The target is the CRISPR-associated endoribonuclease Cas2 from Fusobacterium nucleatum subsp. nucleatum.

Target sequence: MKRNINLFKCGGDKMYVVVVYDISLDEKGSRNWRKIFGICKRYLHHIQNSVFEGELSEVDIQRLKYEVSKYIRDDLDSFIIFKSRNERWMEKEMLGLQEDKTDNFL

Starting minibinder sequence: GIYYTDKELVLPFPEFGIWMPNPLNEEESRKVVKIVSKYSRLIIKVLKEEKPDQKELKKRMKRLMRDLKGYPKKLRENIKIAFKFMILFMQ

The two are predicted to dock like this:
């Protein structure tokens, strides 16, 4: 099986990704928030608040998960990655999702 | 289907996947995966209808959250968000 050459069209193997997080802000949480924000900015485009979106390869998704896992406290913070190969997902209003609107859904 | 490791809970909904941290031990993980799998199937069934019944979706979401009672608060919040995204995306 050949493994070369996905260099011409990166979009074919890329995943459409949305990241949503909520980091509890105590003294340690503020520092962790800045770290997670900085990491997410290197991989994705900031939409608003703690929501990022973009196109990432599966390798980049794993890299992102590894980097943020150092700062996520499992019982205090939420960090969710949504990924899809479906381009329509990026065209939906999901990118406009805000913290105060999540409780109004359903 | 829905699965876990000692660090991750993964929800492979139709056409997208969701990853979140797993704060649960082995026994808790098996129980939560059963609950989440049950409601994933029940909610997707409603979403596949031409006009998904919004009252039924709300009812099934409420039951999901009731059945998750007692598990860590942030995990329950993450699962709720994941299902809200699934419902929004699939409509």
């Amino acid at each position: 099986m050949k493994r070369n050459i996905n260099l011409f069209k990166c979009g074919g193997d890329k995943m459409y990704v949305v990241v949503v997080y909520d980091i509890s802000l105590d003294e340690k949480g503020s520092r962790n928030w800045r770290k997670i924000f900085g990491i997410c900015k290197r991989y994705l485009h900031h939409i608003q608040n703690s929501v990022f979106e973009g196109e990432l390869s599966e390798v980049d998704i794993q890299r992102l998960k590894y980097e943020v896992s150092k700062y996520i406290r499992d019982d205090l913070d939420s960090f969710i990655i949504f990924k899809s190969r479906n381009e329509r997902w990026m065209e939906k209003e999901m990118l406009g999702l805000q913290e105060d609107k999540t409780d109004n859904f359903l | 289907g829905i699965y876990y490791t000692d660090k991750e809970l993964v929800l492979p909904f139709p056409e997208f996947g969701i990853w979140m941290p797993n704060p649960l031990n082995e026994e808790e993980s098996r129980k939560v995966v059963k609950i989440v799998s049950k409601y994933s199937r029940l909610i997707i069934k409603v979403l596949k209808e031409e006009k998904p019944d919004q009252k039924e979706l709300k009812k099934r979401m409420k039951r999901l959250m009731r059945d998750l009672k007692g598990y860590p608060k942030k995990l329950r919040e993450n699962i709720k968000i994941a299902f809200k995204f699934m419902i929004l995306f699939m409509q």

Every structure and binding outcome described here is computed rather than measured.

## Mutant 1

In binder helix 3, Asn78 rests against target Ser78 and Ile80, and Phe89 against target Trp89. What follows from p.Asn78Tyr with p.Phe89Gln?

Prediction: Computed binding is about unchanged, and the starting sequence remains the working design. The model cannot place this mutant reliably, so there are no new contacts to interpret.

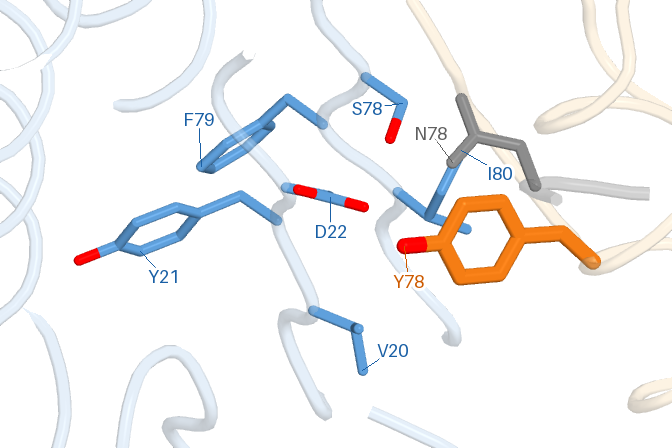
The swap p.Asn78Tyr near target Ser78 and Ile80, with the old side chain gray, the new one orange and target residues blue. These views use one predicted model apiece and draw its polar contacts as dashes; the text goes by what most predictions agree on, which may be fewer bonds.

## Mutant 2

Gly17, in binder strand 2, shares a backbone-to-backbone hydrogen bond with target Lys83. What does p.Gly17Thr do?

Prediction: The mutant is predicted to bind slightly more tightly and becomes the working design. Thr17 keeps the hydrogen bond and also leans against Lys83. Both the added contact and threonine's preference for strands may help.

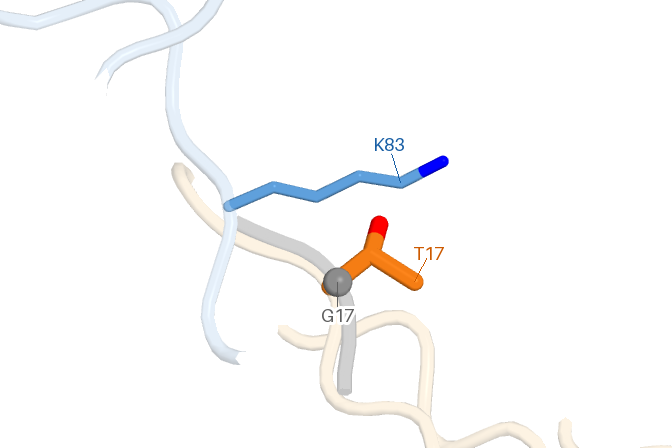
The swap p.Gly17Thr beside target Lys83.

## Mutant 3

Binder Pro21, in strand 2, only grazes target Ile72, Asp74 and Phe79. Binder Leu88, in helix 3, brushes target Lys92, Glu93, Gly96 and Asp100. How do p.Pro21Ile and p.Leu88Phe fare?

Prediction: Computed binding goes up, and both swaps are kept. Ile21 settles against target Ile72 and Asp74, and Phe88 against target Gly96 and Lys101. Binder Glu77 no longer lies near the like-charged target Asp22, though binder Phe85 loses target Leu97. Fuller packing is a plausible reason, but neither swap can be credited alone.

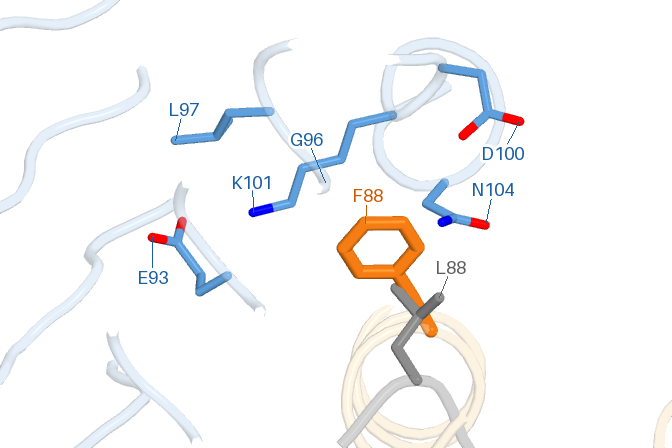
The swap p.Leu88Phe among target Glu93, Gly96, Leu97 and Lys101.

## Mutant 4

Binder loop residue Glu15 has a backbone hydrogen bond to target Ser84 and a further hydrogen bond to target Asn86. Binder Asn78 hydrogen-bonds to target Ser78 and lies against it and Ile80. What comes of p.Glu15Asp with p.Asn78Asp?

Prediction: This mutant outperforms the working design in silico and replaces it. Asp15 keeps the Ser84 bond but loses Asn86, while binder Asp78 retains the Ser78 bond and the Ile80 contact. These contacts do not explain the gain.

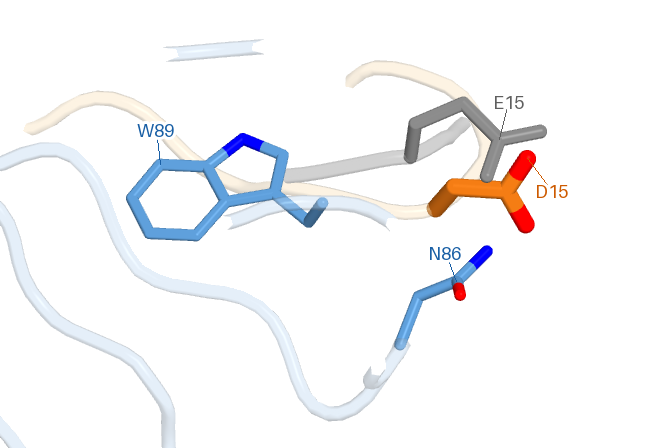
The swap p.Glu15Asp with target Asn86 and Trp89.

## Mutant 5

Glu8, in binder strand 1, forms a salt bridge with target Lys65, and binder Thr17 bonds to and rests on target Lys83. What is the effect of p.Glu8Gly with p.Thr17Asn?

Prediction: The mutant is predicted to bind more weakly and is set aside. Gly8 has no lasting target contact, whereas Asn17 keeps both interactions with Lys83. Binder Trp19 loses target Phe79, although some packing appears elsewhere. The missing salt bridge may be responsible, as may the lower strand preference of both new residues.

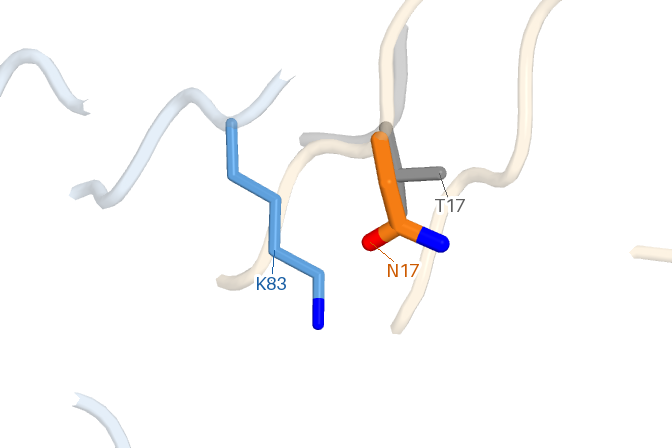
The swap p.Thr17Asn beside target Lys83.

## Mutant 6

Binder loop residue Pro23 just reaches target Asp74, and Phe85, in binder helix 3, sits against target Phe82, Trp89 and Glu93. What happens with p.Pro23Val and p.Phe85Leu?

Prediction: By the model, this mutant is slightly more likely to bind, and it becomes the working design. Val23 presses on Asp74, and Leu85 meets target Val20 and Leu97. Binder Asp15 gains a salt bridge with target Arg88, binder Phe16 reaches target Phe82, and binder Phe88 adds a backbone hydrogen bond to target Lys92, while binder Ile21 loses target Ile72. Together the swaps may let the surfaces settle a little better.

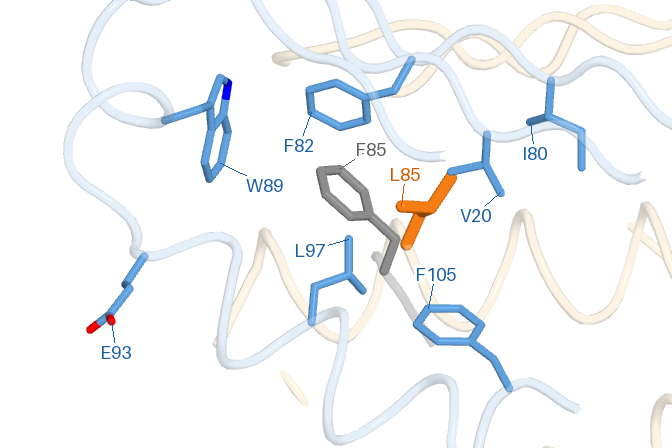
The swap p.Phe85Leu among target Val20, Phe82, Trp89 and Leu97.

## Mutant 7

Binder Leu85 touches target Val20 and Leu97. Binder Phe88 lies against target Lys92, Met94 and Leu97, with its backbone bond to Lys92. How do p.Leu85Ile and p.Phe88Leu compare?

Prediction: Computed binding goes down slightly, so neither swap is kept. Ile85 contacts target Phe82 instead, and Leu88 meets target Glu93 and Leu97 without the Lys92 bond. Amid other rearrangements, binder Asp15 loses its salt bridge and binder Phe89 loses target Tyr16 and Val18. Helix 3 probably fits a little less well, even though both positions stay hydrophobic.

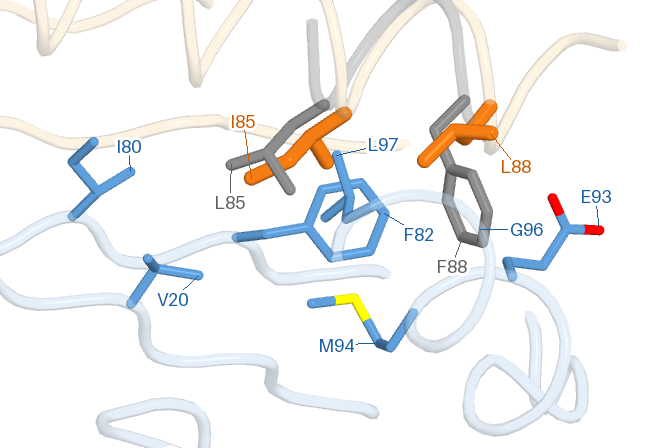
The swaps p.Phe88Leu and p.Leu85Ile near target Val20, Phe82, Glu93 and Leu97.

## Mutant 8

The working design still has Phe88 against target Lys92, Met94 and Leu97. What does p.Phe88Ile do alone?

Prediction: The mutant underperforms by a wide margin in silico, and Phe88 stays. Ile88 lies against target Gly96 and Thr102 instead. Despite new contacts elsewhere, the Lys92 bond, the bridge to target Arg88 and binder Val23's contact with target Asp74 all disappear. A short side chain that branches near the backbone probably cannot fill the ring's space, and may suit the helix less than leucine does.

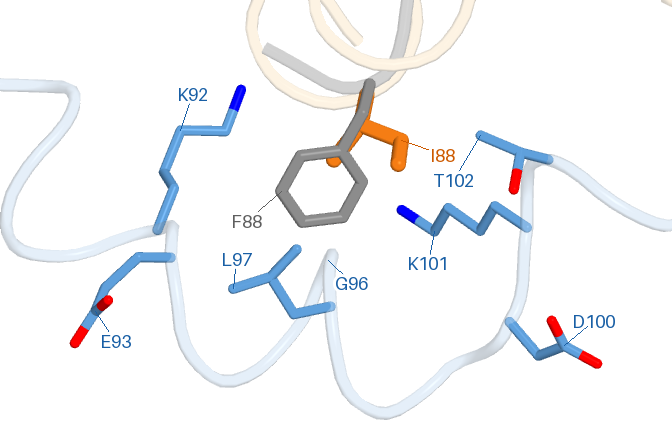
The swap p.Phe88Ile with target Lys92, Gly96, Leu97 and Thr102.

## Mutant 9

Binder Asp15 has a backbone bond to target Ser84, pairs with target Arg88 and touches target Trp89. Binder Phe88 covers target Lys92, Met94 and Leu97. What results from p.Asp15Leu with p.Phe88Asp?

Prediction: The model finds this mutant far less likely to bind, and it is dropped. No dependable binding arrangement emerges. Leucine cannot form a salt bridge, and aspartate brings a charge to a largely hydrophobic patch, so either swap could contribute.

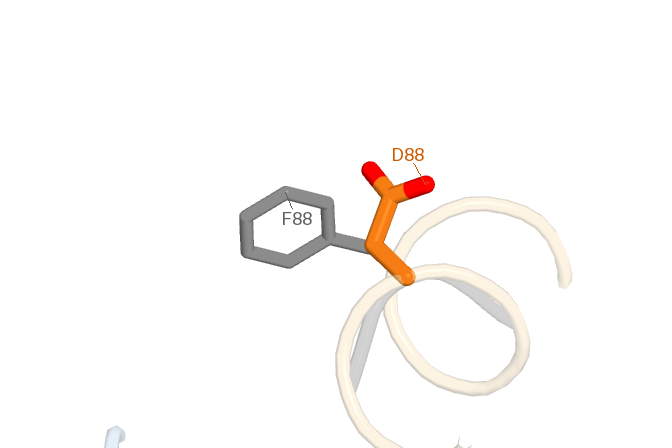
The swap p.Phe88Asp, with the old binder overlaid on the new pose.

## Mutant 10

Ile81, in binder helix 3, contacts target Val20 and Ile80. How does p.Ile81Thr fare?

Prediction: Computed binding goes up slightly, and Thr81 joins the working design. It keeps the Ile80 contact and gives up Val20. The site appears to tolerate a smaller, more polar residue, but the contacts do not account for the improvement.

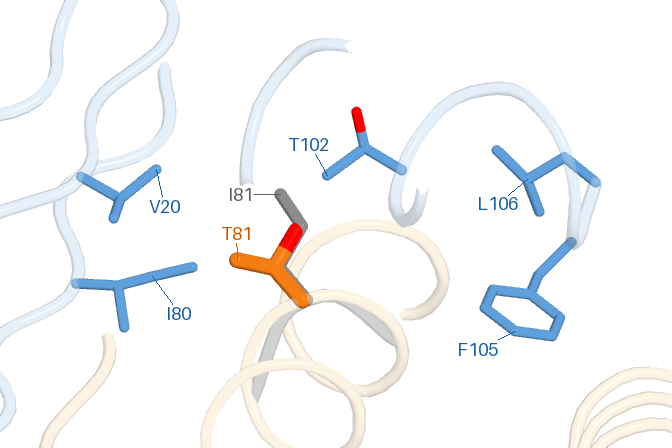
The swap p.Ile81Thr near target Val20, Ile80 and Phe105.

## Mutant 11

Binder Val23 touches target Asp74. Lys74, in binder helix 3, forms a salt bridge with target Asp22, hydrogen-bonds to the backbone of target Leu76, and lies along Leu76 and Asp77. What do p.Val23Asn and p.Lys74Asn bring?

Prediction: The mutant is predicted to bind far more weakly and is not kept. Its position on the target is uncertain. Short, neutral asparagine cannot replace lysine's reach or charge at this acidic patch, a likely cause that cannot be separated from the swap at position 23.

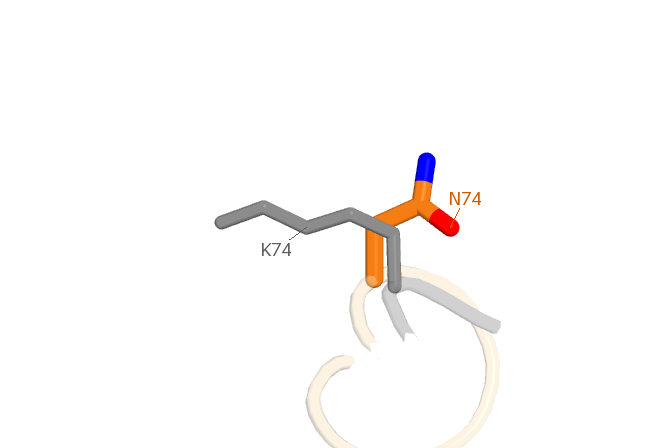
The swap p.Lys74Asn, with the old binder superimposed on the new pose.

## Mutant 12

Binder Thr17 holds target Lys83 through packing and a backbone hydrogen bond. What happens when p.Thr17Gly restores the starting residue?

Prediction: Computed binding goes down sharply, so Thr17 remains. The model offers no trustworthy placement. Glycine lacks a side chain and may loosen the strand. The loss is much larger than the gain in mutant 2, suggesting that this position's importance depends on the rest of the sequence.

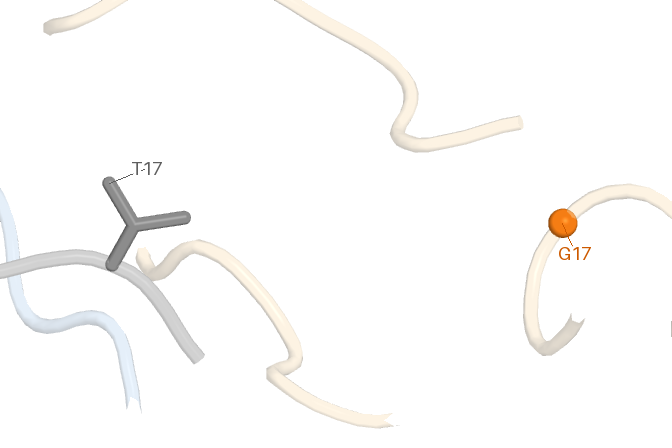
The swap p.Thr17Gly, with the old binder laid over the new pose.

## Mutant 13

Binder Val23 rests on target Asp74. Lys84, in binder helix 3, hydrogen-bonds to the backbone of target Thr102 and leans on target Phe105. What is the effect of p.Val23Lys with p.Lys84Ile?

Prediction: In silico the mutant greatly underperforms, leaving the working design unchanged. The modelled complex is too uncertain to assign contacts. Isoleucine's side chain cannot donate a hydrogen bond, which may matter, but Lys23 could also be disruptive.

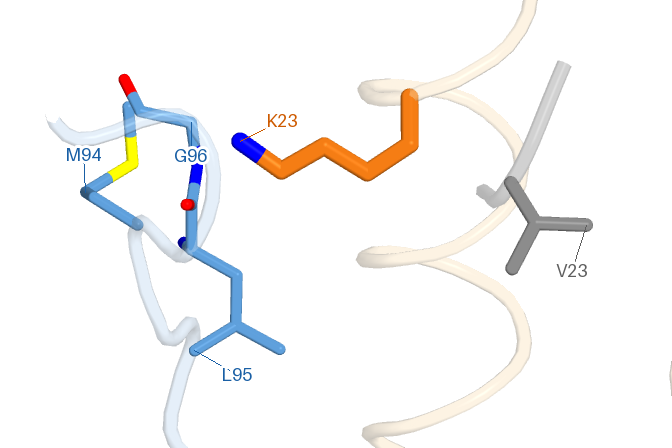
The swap p.Val23Lys with target Met94, Leu95 and Gly96, the old binder overlaid on the new pose.

## Mutant 14

Binder Phe89 now nestles among target Tyr16, Val18, Phe82, Trp89, Lys92 and Met94. What does p.Phe89Arg do?

Prediction: By the model, binding becomes much less likely, and the swap is discarded. Arg89 hydrogen-bonds to Tyr16 but packs only against Tyr16 and Phe82. The binder shifts, its Thr17 losing packing with target Lys83 and its Trp19 with target Lys65 and Phe79. This largely hydrophobic pocket probably accommodates a long, charged side chain poorly. Neutral glutamine made little difference in mutant 1, but that came with another swap, in a design whose Phe89 touched only target Trp89.

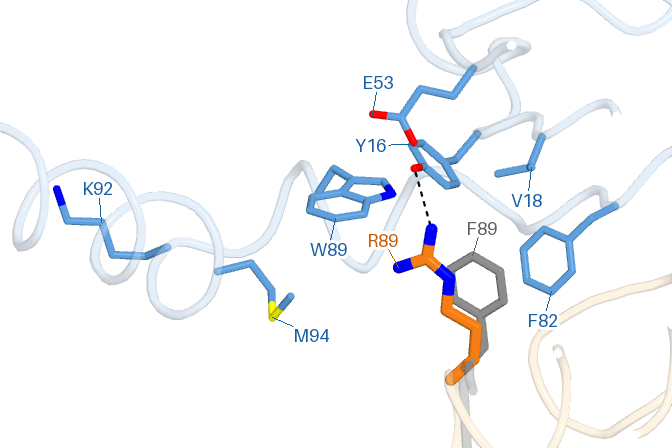
The swap p.Phe89Arg among target Tyr16, Val18, Phe82 and Trp89.

## The final design

The best design is mutant 10, which is predicted to bind far more tightly than the start and has a confidently modelled interface. It carries p.Glu15Asp, p.Gly17Thr, p.Pro21Ile, p.Pro23Val, p.Asn78Asp, p.Ile81Thr, p.Phe85Leu and p.Leu88Phe.

Final sequence: GIYYTDKELVLPFPDFTIWMINVLNEEESRKVVKIVSKYSRLIIKVLKEEKPDQKELKKRMKRLMRDLKGYPKKLREDIKTAFKLMIFFMQ

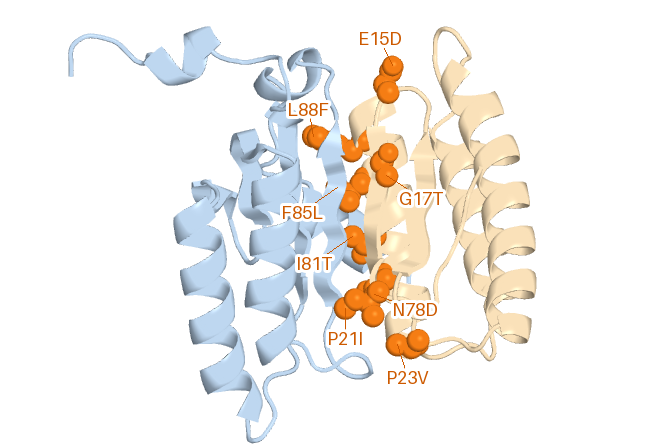
The whole final complex, with the target pale blue, the binder pale orange and side chains that differ from the start as orange spheres.

## What this target wants

The predictions favor a binder whose strand 2 pairs with target Ile81 and Lys83, through binder Trp19 and Thr17. Threonine is preferred to glycine at 17. Binder Phe16 and Ile18, never varied, cover target Phe82, while binder Ile21 and Val23 meet target Asp74.

On binder helix 3, the predictions favor phenylalanine at 88, against target Lys92 and Met94, and at 89, in the pocket around target Tyr16, Phe82 and Trp89. Single swaps support both, and give threonine a slight edge at 81. Binder Leu85 and Asp78 are supported only by paired swaps.

The favored design also matches charges, pairing binder Glu8, Asp15 and Lys74 with target Lys65, Arg88 and Asp22, respectively, while binder Lys84 bonds to the backbone of target Thr102. Mutants that remove these charges all lose computed binding, though each carries a second swap.

The predictions argue most clearly against glycine at binder position 17, isoleucine at 88 and arginine at 89.